# Side-chain chemistry of a minibinder against a Porphyromonas DUF4286 protein

An exposed β-sheet poses a twofold chemical problem: its nonpolar surface needs cover, while the backbone groups along its edge need hydrogen-bond partners. The site on this DUF4286 domain-containing protein from Porphyromonas combined such strands with flanking helices and charged loops. All structures and outcomes described here were computed rather than measured.

Target sequence: MVLYNITWVTEAAVEETLIDYLRSTFIPSVVSDGSMHSPALHRIEKGAQEEGVSLALHFFADQLTDIDEYWCGPGAKHIATLIGKFGNRVMGFATMMRRIEL

Starting minibinder, 91 residues: MDKIFSLFIDEIHRQLFPDGGSLEEFLRRLEEIKAEVDEALASGAEEELREALASGAIPVSVLAAARNLREQYEAYREFLTRAIAEVRRRQ

Predicted complex (target, then binder):
Amino acid sequence: MVLYNITWVTEAAVEETLIDYLRSTFIPSVVSDGSMHSPALHRIEKGAQEEGVSLALHFFADQLTDIDEYWCGPGAKHIATLIGKFGNRVMGFATMMRRIEL
Amino acid sequence: MDKIFSLFIDEIHRQLFPDGGSLEEFLRRLEEIKAEVDEALASGAEEELREALASGAIPVSVLAAARNLREQYEAYREFLTRAIAEVRRRQ
């Protein structure tokens, strides 16, 4: 089980619009494609003096190869659509995490 | 714009160094990643390219712009070059 996390960075004025788009369009599109599941979206809490908004959006996949194939294919199209909508007001980066059994 | 990019670099720094790290440590890590990217591109090993992408923080704009793993790696190298310059500017 592998976690694919996308951290989205934006200004406060854009946060609500970005969350609405993620909830209504991006997340449903990704999940409906079938290889990513169990989405969760969190705001990363920051210190009082730090600027900007960081959101963590994660998905689970069964294998690393599922992540590579998806985000180099259909996932890339959904990302391109999001970037086209928000322009340089939103940036994101992906990280991968392997679940450690407790 | 430069403001969002600056915030973006800050967030990558924080996630790569959750216990806190100096700009010098962050710079070294970015340079290490770029060296691995440069080596993998020079060797042409497709499996190595995929592993390097999976192990690092990759901008999703790199994923969106590329049509195959090699093009993604080339875009990642360009991003890392810009990120390294930004971190050096802060020192």

The binder's first helix initially lay across target Val9, Met91 and Phe93, while a binder loop formed backbone hydrogen bonds with target Gly92 and Ala94. Each candidate was compared with the reference, the best design at that point.

## Phe5Tyr

Phe5Tyr was predicted to be neutral for binding and was not retained. Either ring, on the binder's first helix, rested against target Met91, and the added hydroxyl found no partner.

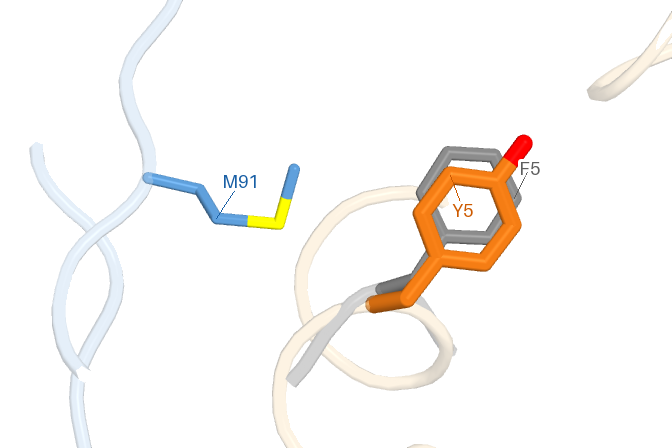
Phe5Tyr beside target Met91, with the old side chain in gray, the new one in orange and target residues in blue. Dashes in these pictures mark polar contacts in a single prediction; a bond that most other predictions lack is treated as absent in the text.

## Phe8Lys

Introduced into the first helix, Phe8Lys was a large predicted setback. The phenylalanine had covered target Val9, Met91, Gly92 and Phe93, whereas the candidate could not be placed reliably on the target. A charged amine was probably too costly to bury on this nonpolar patch.

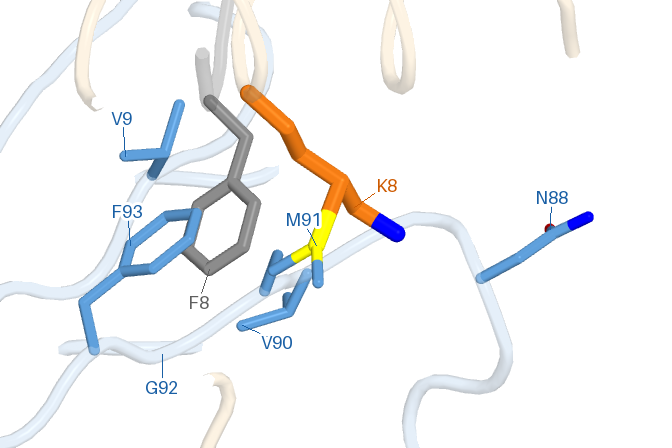
Phe8Lys with target Val9, Met91, Gly92 and Phe93.

## Glu11His and Ala57Gly

Grafting Glu11His and Ala57Gly onto the reference greatly loosened its modelled grip. In the first helix, histidine preserved contact with target Thr7, Val9 and Phe93 but lacked the glutamate's hydrogen bond to target Ser54. In the loop, glycine only grazed target Phe93, where alanine had rested. Binder Gln15 also lost its hydrogen bond to target Thr7. The polar losses and a more flexible loop could both have contributed.

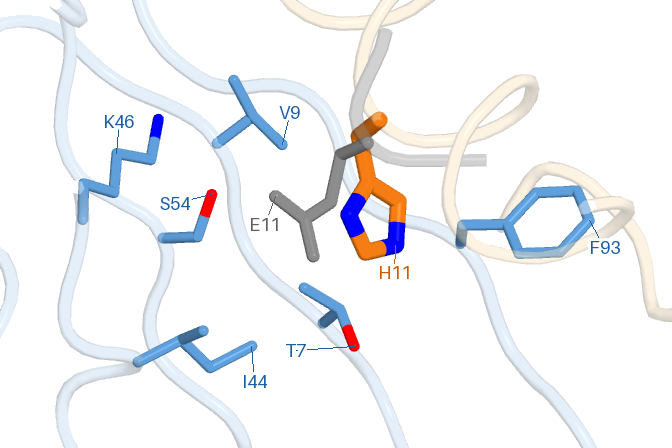
Glu11His with target Thr7, Val9, Ser54 and Phe93.

## Ile4Arg and Gln15Glu

Predicted affinity fell after Ile4Arg and Gln15Glu, both in the first helix. Isoleucine had lain against target Thr10, Glu11 and Met91; arginine stayed on Met91, adding a salt bridge to target Glu11 and a hydrogen bond to target Asn88. At position 15, glutamate still met target Phe93 but lost the bond to target Thr7, perhaps because it lacks glutamine's amide donor. Neither mutation could be blamed individually.

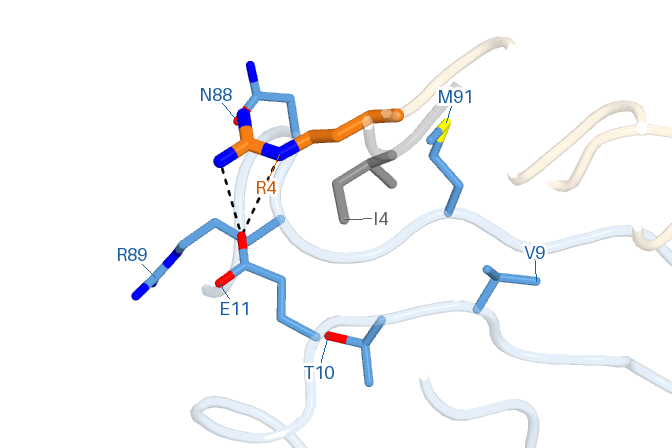
Ile4Arg with target Thr10, Glu11, Asn88 and Met91.

## Ile4Gln

With Ile4Gln, the binder was expected to bind about as tightly, and the reference stood. Glutamine retained target Met91 and exchanged contacts with target Thr10 and Glu11 for one with Arg89 and a hydrogen bond to the Val9 backbone. The position apparently tolerated a polar tip on a chain that still reached the methionine.

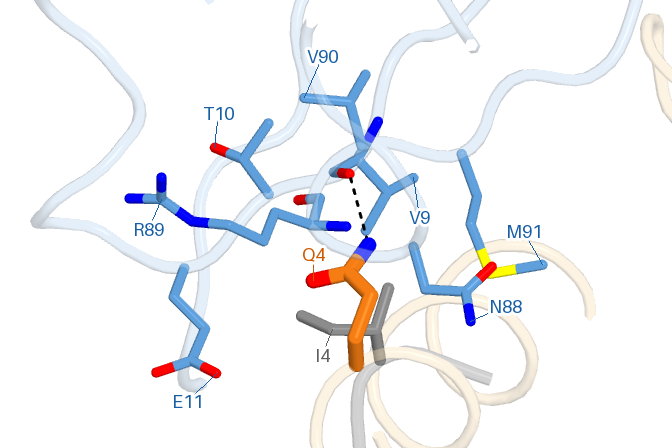
Ile4Gln with target Val9, Thr10, Glu11, Arg89 and Met91.

## Ser61Val and Leu63Gln

Swapping in Ser61Val and Leu63Gln left a weaker predicted binder. Both loop residues had been marginal to the interface. Valine now settled against target Ile83 and glutamine hydrogen-bonded to target Tyr4, while binder Arg50 lost its close packing with target Asp68. The local gains did not explain the decline.

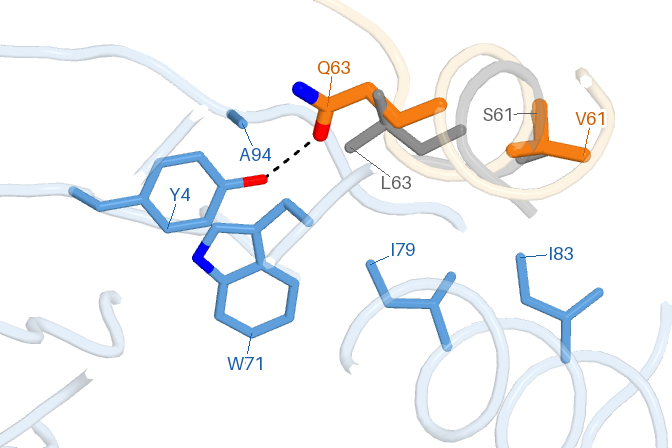
Leu63Gln and Ser61Val with target Tyr4, Trp71, Ile79 and Ile83.

## Leu69Ile

Leu69Ile amounted to a neutral mutation for predicted binding and was set aside. Leucine, in the fourth helix, had only brushed target Cys72, and isoleucine made no persistent contact, so there was probably little to lose.

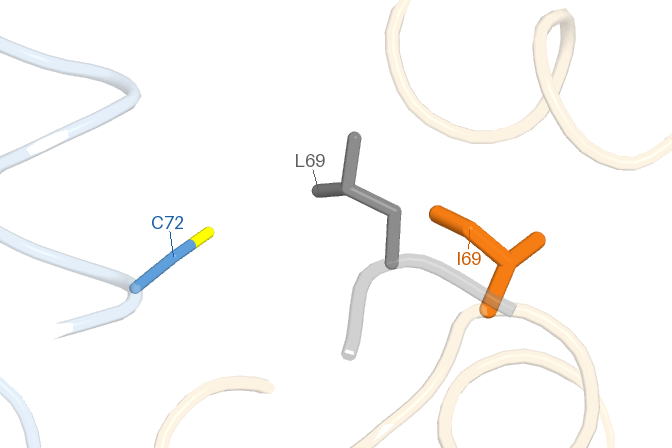
Leu69Ile near target Cys72.

## Glu11Gly and Arg14Phe

Introduced together into the first helix, Glu11Gly and Arg14Phe were a severe setback for modelled binding. No dependable bound arrangement emerged. Glycine removed a side chain that had spanned target Thr7, Val9, Ser54 and Phe93, and it also tends to destabilize helices. Arg14 had merely skirted target Lys46, making position 11 the likelier cause, although the pairing left this unproven.

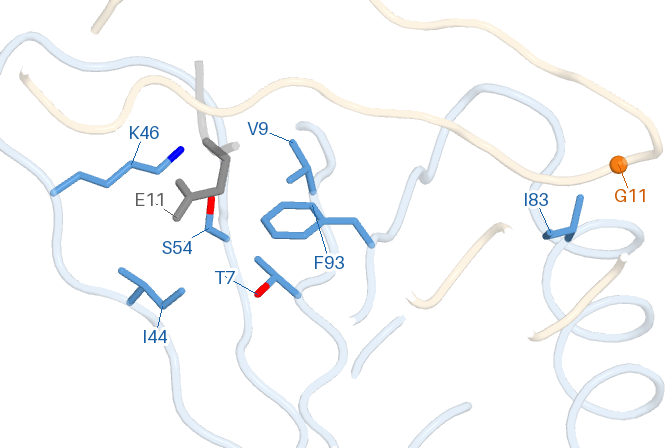
Glu11Gly, with the candidate laid onto the earlier design's pose, beside target Thr7, Val9, Ser54 and Phe93.

## Ile58Thr

Grafting Ile58Thr onto the reference loosened its predicted hold. Both residues made the same main-chain hydrogen bond from the loop to target Ala94, so the contacts offered no explanation. Isoleucine may have supported the loop's own structure better than the smaller, polar threonine.

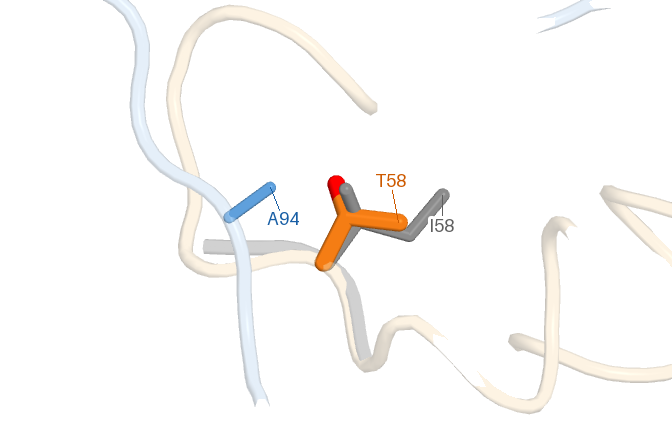
Ile58Thr beside target Ala94.

## Phe8His and Arg50His

Computed affinity was reduced after Phe8His and Arg50His. His8 kept target Met91, Gly92 and Phe93 and hydrogen-bonded to the Gly92 backbone, but no longer covered Val9. In the third helix, His50 offered target Asp68 a hydrogen bond in place of arginine's salt bridge. Poorer nonpolar coverage and weaker charge pairing were both plausible causes.

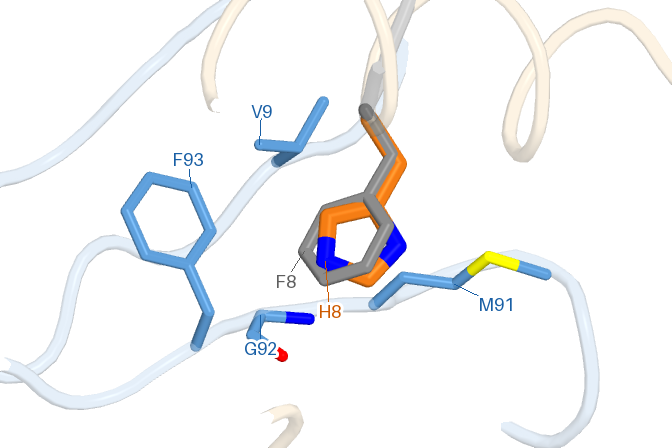
Phe8His with target Val9, Met91, Gly92 and Phe93.

## Leu69Phe

With Leu69Phe, the binder was expected to hold about as well, and the reference was unchanged. Like leucine, the larger ring made only glancing contact with target Cys72, again suggesting a peripheral position.

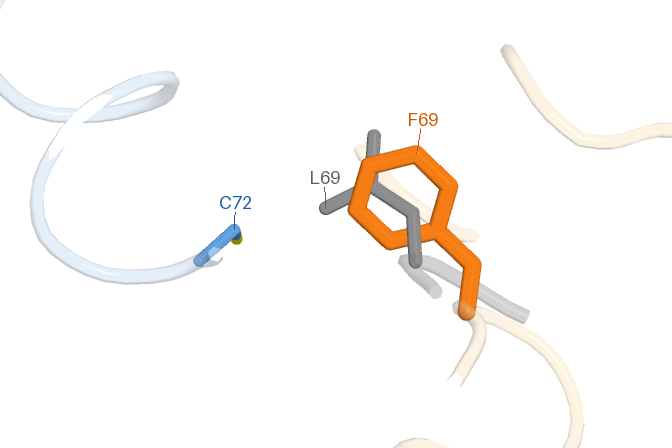
Leu69Phe near target Cys72.

## Ser61Pro

Swapping in Ser61Pro gave a stronger predicted binder, which became the reference. Serine had grazed target Ile83, and proline lay only lightly against target Gly92 and Phe93, but the surrounding loop shifted register. Binder Pro59 replaced Ala57 on target Phe93, and binder Val60 took over from Ile58 the backbone bond to target Ala94. Val60 left target Trp8, while binder Val62 gained target Ile79. Proline restricts backbone rotation, so it probably acted by favoring this alignment along the strand.

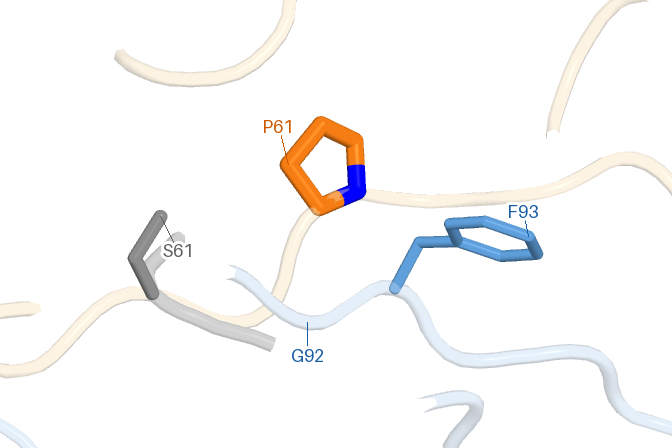
Ser61Pro, with the old binder laid onto the new pose, beside target Gly92 and Phe93.

## Pro61Ile

Pro61Ile represented a major downgrade in predicted binding, so the proline stayed. Isoleucine reached target Ile83, but the loop slid back: binder Ala57 returned to target Phe93 and binder Ile58 to target Ala94. As with valine earlier, touching Ile83 brought no evident benefit. The reversal supported the inference that this position mattered through backbone shape.

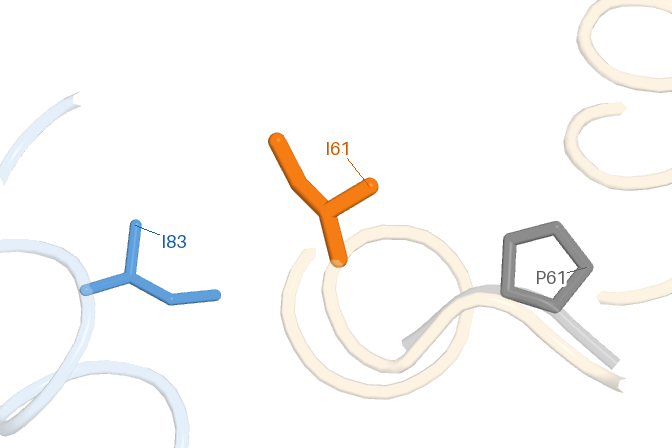
Pro61Ile, with the old binder laid onto the new pose, beside target Ile83.

## Leu7Ile and Ile12Val

Introduced into the first helix, Leu7Ile and Ile12Val were a large setback for expected binding. Ile7 kept leucine's contacts with target Glu51 and Gly52 and added Val9, Val12 still met target Phe93, and binder Lys3 lost touch with target Glu11. These small differences hardly accounted for the outcome. Added β-branching at position 7 might have strained the helix, or the shorter valine might have covered less surface.

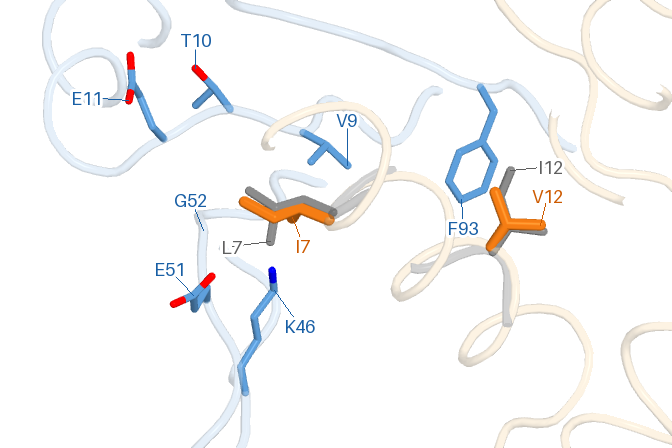
Leu7Ile and Ile12Val with target Val9, Glu51, Gly52 and Phe93.

## Ile58Asp and Leu69Thr

Grafting Ile58Asp and Leu69Thr onto the reference sharply loosened its modelled grip. Position 58 remained at the fringe of target Ala94 and Thr95, and position 69 lost its faint contact with target Asp68 and Cys72. Binder Gln15 no longer bonded to target Thr7. Since position 69 had tolerated other residues and Ile58Thr had been unfavorable, the aspartate was the stronger suspect, though it was not tested alone.

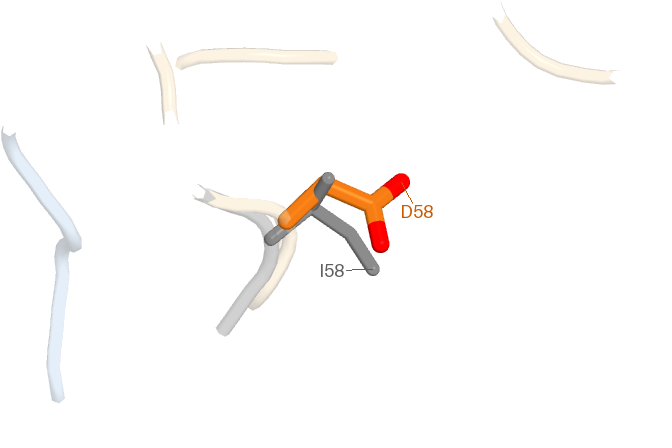
Ile58Asp, with no target residue close enough to be drawn.

## Phe8Leu and Glu11Arg

Predicted affinity improved after Phe8Leu and Glu11Arg, and both were carried forward. Leucine covered the same target residues as phenylalanine, suggesting that the patch did not require an aromatic ring. Arginine preserved the contacts with target Val9 and Phe93 and the hydrogen bond to Ser54, reached Thr7, and formed a salt bridge with target Glu50 in place of glutamate's bridge to Lys46.

Binder Arg14 also met target Glu50 and escaped its like-charge proximity to Lys46, while binder Glu51 paired with target Arg98. Arginine's long stem and charged tip plausibly suited a nonpolar sheet bordered by an acidic loop, but the two mutations' contributions could not be separated.

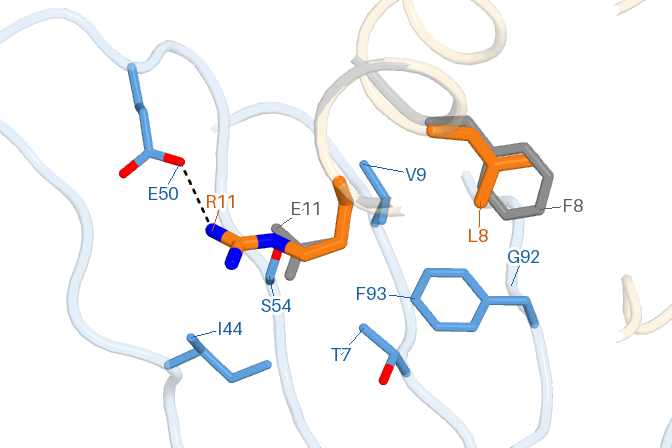
Glu11Arg and Phe8Leu with target Thr7, Val9, Glu50, Ser54, Gly92 and Phe93.

## Gln72Arg

With Gln72Arg, the binder was expected to bind about as tightly, and the mutation was not kept. Glutamine had skimmed target Cys72, whereas arginine formed a salt bridge with target Asp68. That aspartate already had binder Arg50 as a partner, which may have limited the value of another.

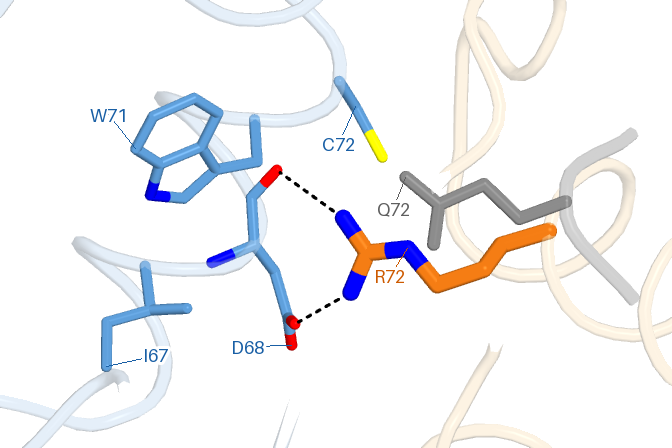
Gln72Arg with target Asp68 and Cys72.

## Ala57Leu

Swapping in Ala57Leu left a much weaker predicted binder. Alanine had sat lightly near target Thr95 and Met96, whereas leucine pressed against target Phe93 and Thr95. The loop resumed its earlier register, with binder Ile58 bonded to target Ala94. Binder Leu8 lost target Val9, and binder Gln15 lost a hydrogen bond to target Thr95. The bulkier side chain probably gained its contacts by displacing a better arrangement.

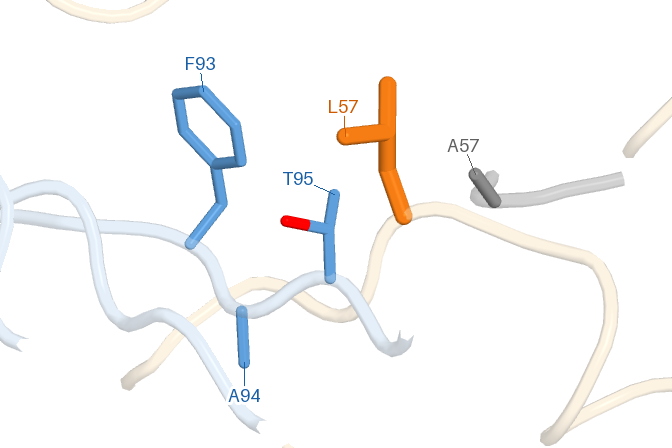
Ala57Leu, with the old binder laid onto the new pose, beside target Phe93, Ala94 and Thr95.

## The resulting design and the demands of the site

The best design combined Phe8Leu, Glu11Arg and Ser61Pro. It was predicted to bind far better than the starting design, with a confidently modelled interface.

Final sequence: MDKIFSLLIDRIHRQLFPDGGSLEEFLRRLEEIKAEVDEALASGAEEELREALASGAIPVPVLAAARNLREQYEAYREFLTRAIAEVRRRQ

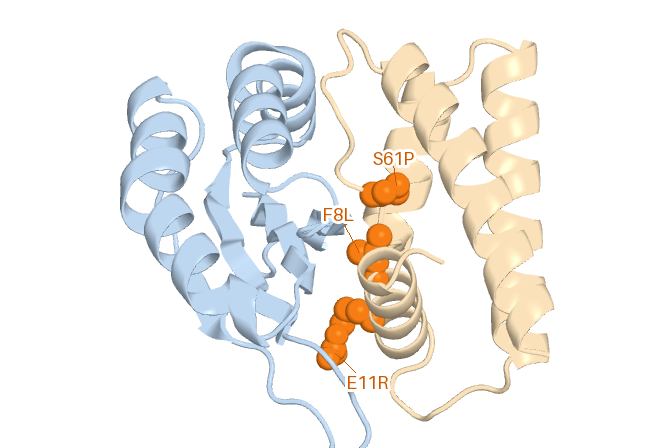
The whole final complex, with the target in pale blue, the binder in pale orange and side chains that differ from the start as orange spheres.

The predictions favored nonpolar cover of target Val9, Met91 and Phe93 by the binder's first helix, with leucine or phenylalanine at position 8 and Leu7 and Ile12 preserved. At binder position 11 they favored a long side chain able to cross the sheet and hydrogen-bond to target Ser54, with arginine also pairing with target Glu50. Binder Arg50 supplied a positive partner for target Asp68.

Along the strand edge, they favored the loop register obtained with Pro61, in which binder Val60 and Val62 made backbone bonds to target Ala94 and Gly92, together with a small Ala57 and a nonpolar Ile58. Binder positions 4, 5, 69 and 72 accepted some variation without gain. Candidates fared worse with lysine or histidine at position 8, a shortened side chain at 11, polar residues at 58 or bulk at 57, and added contacts did not compensate when the loop slipped out of register.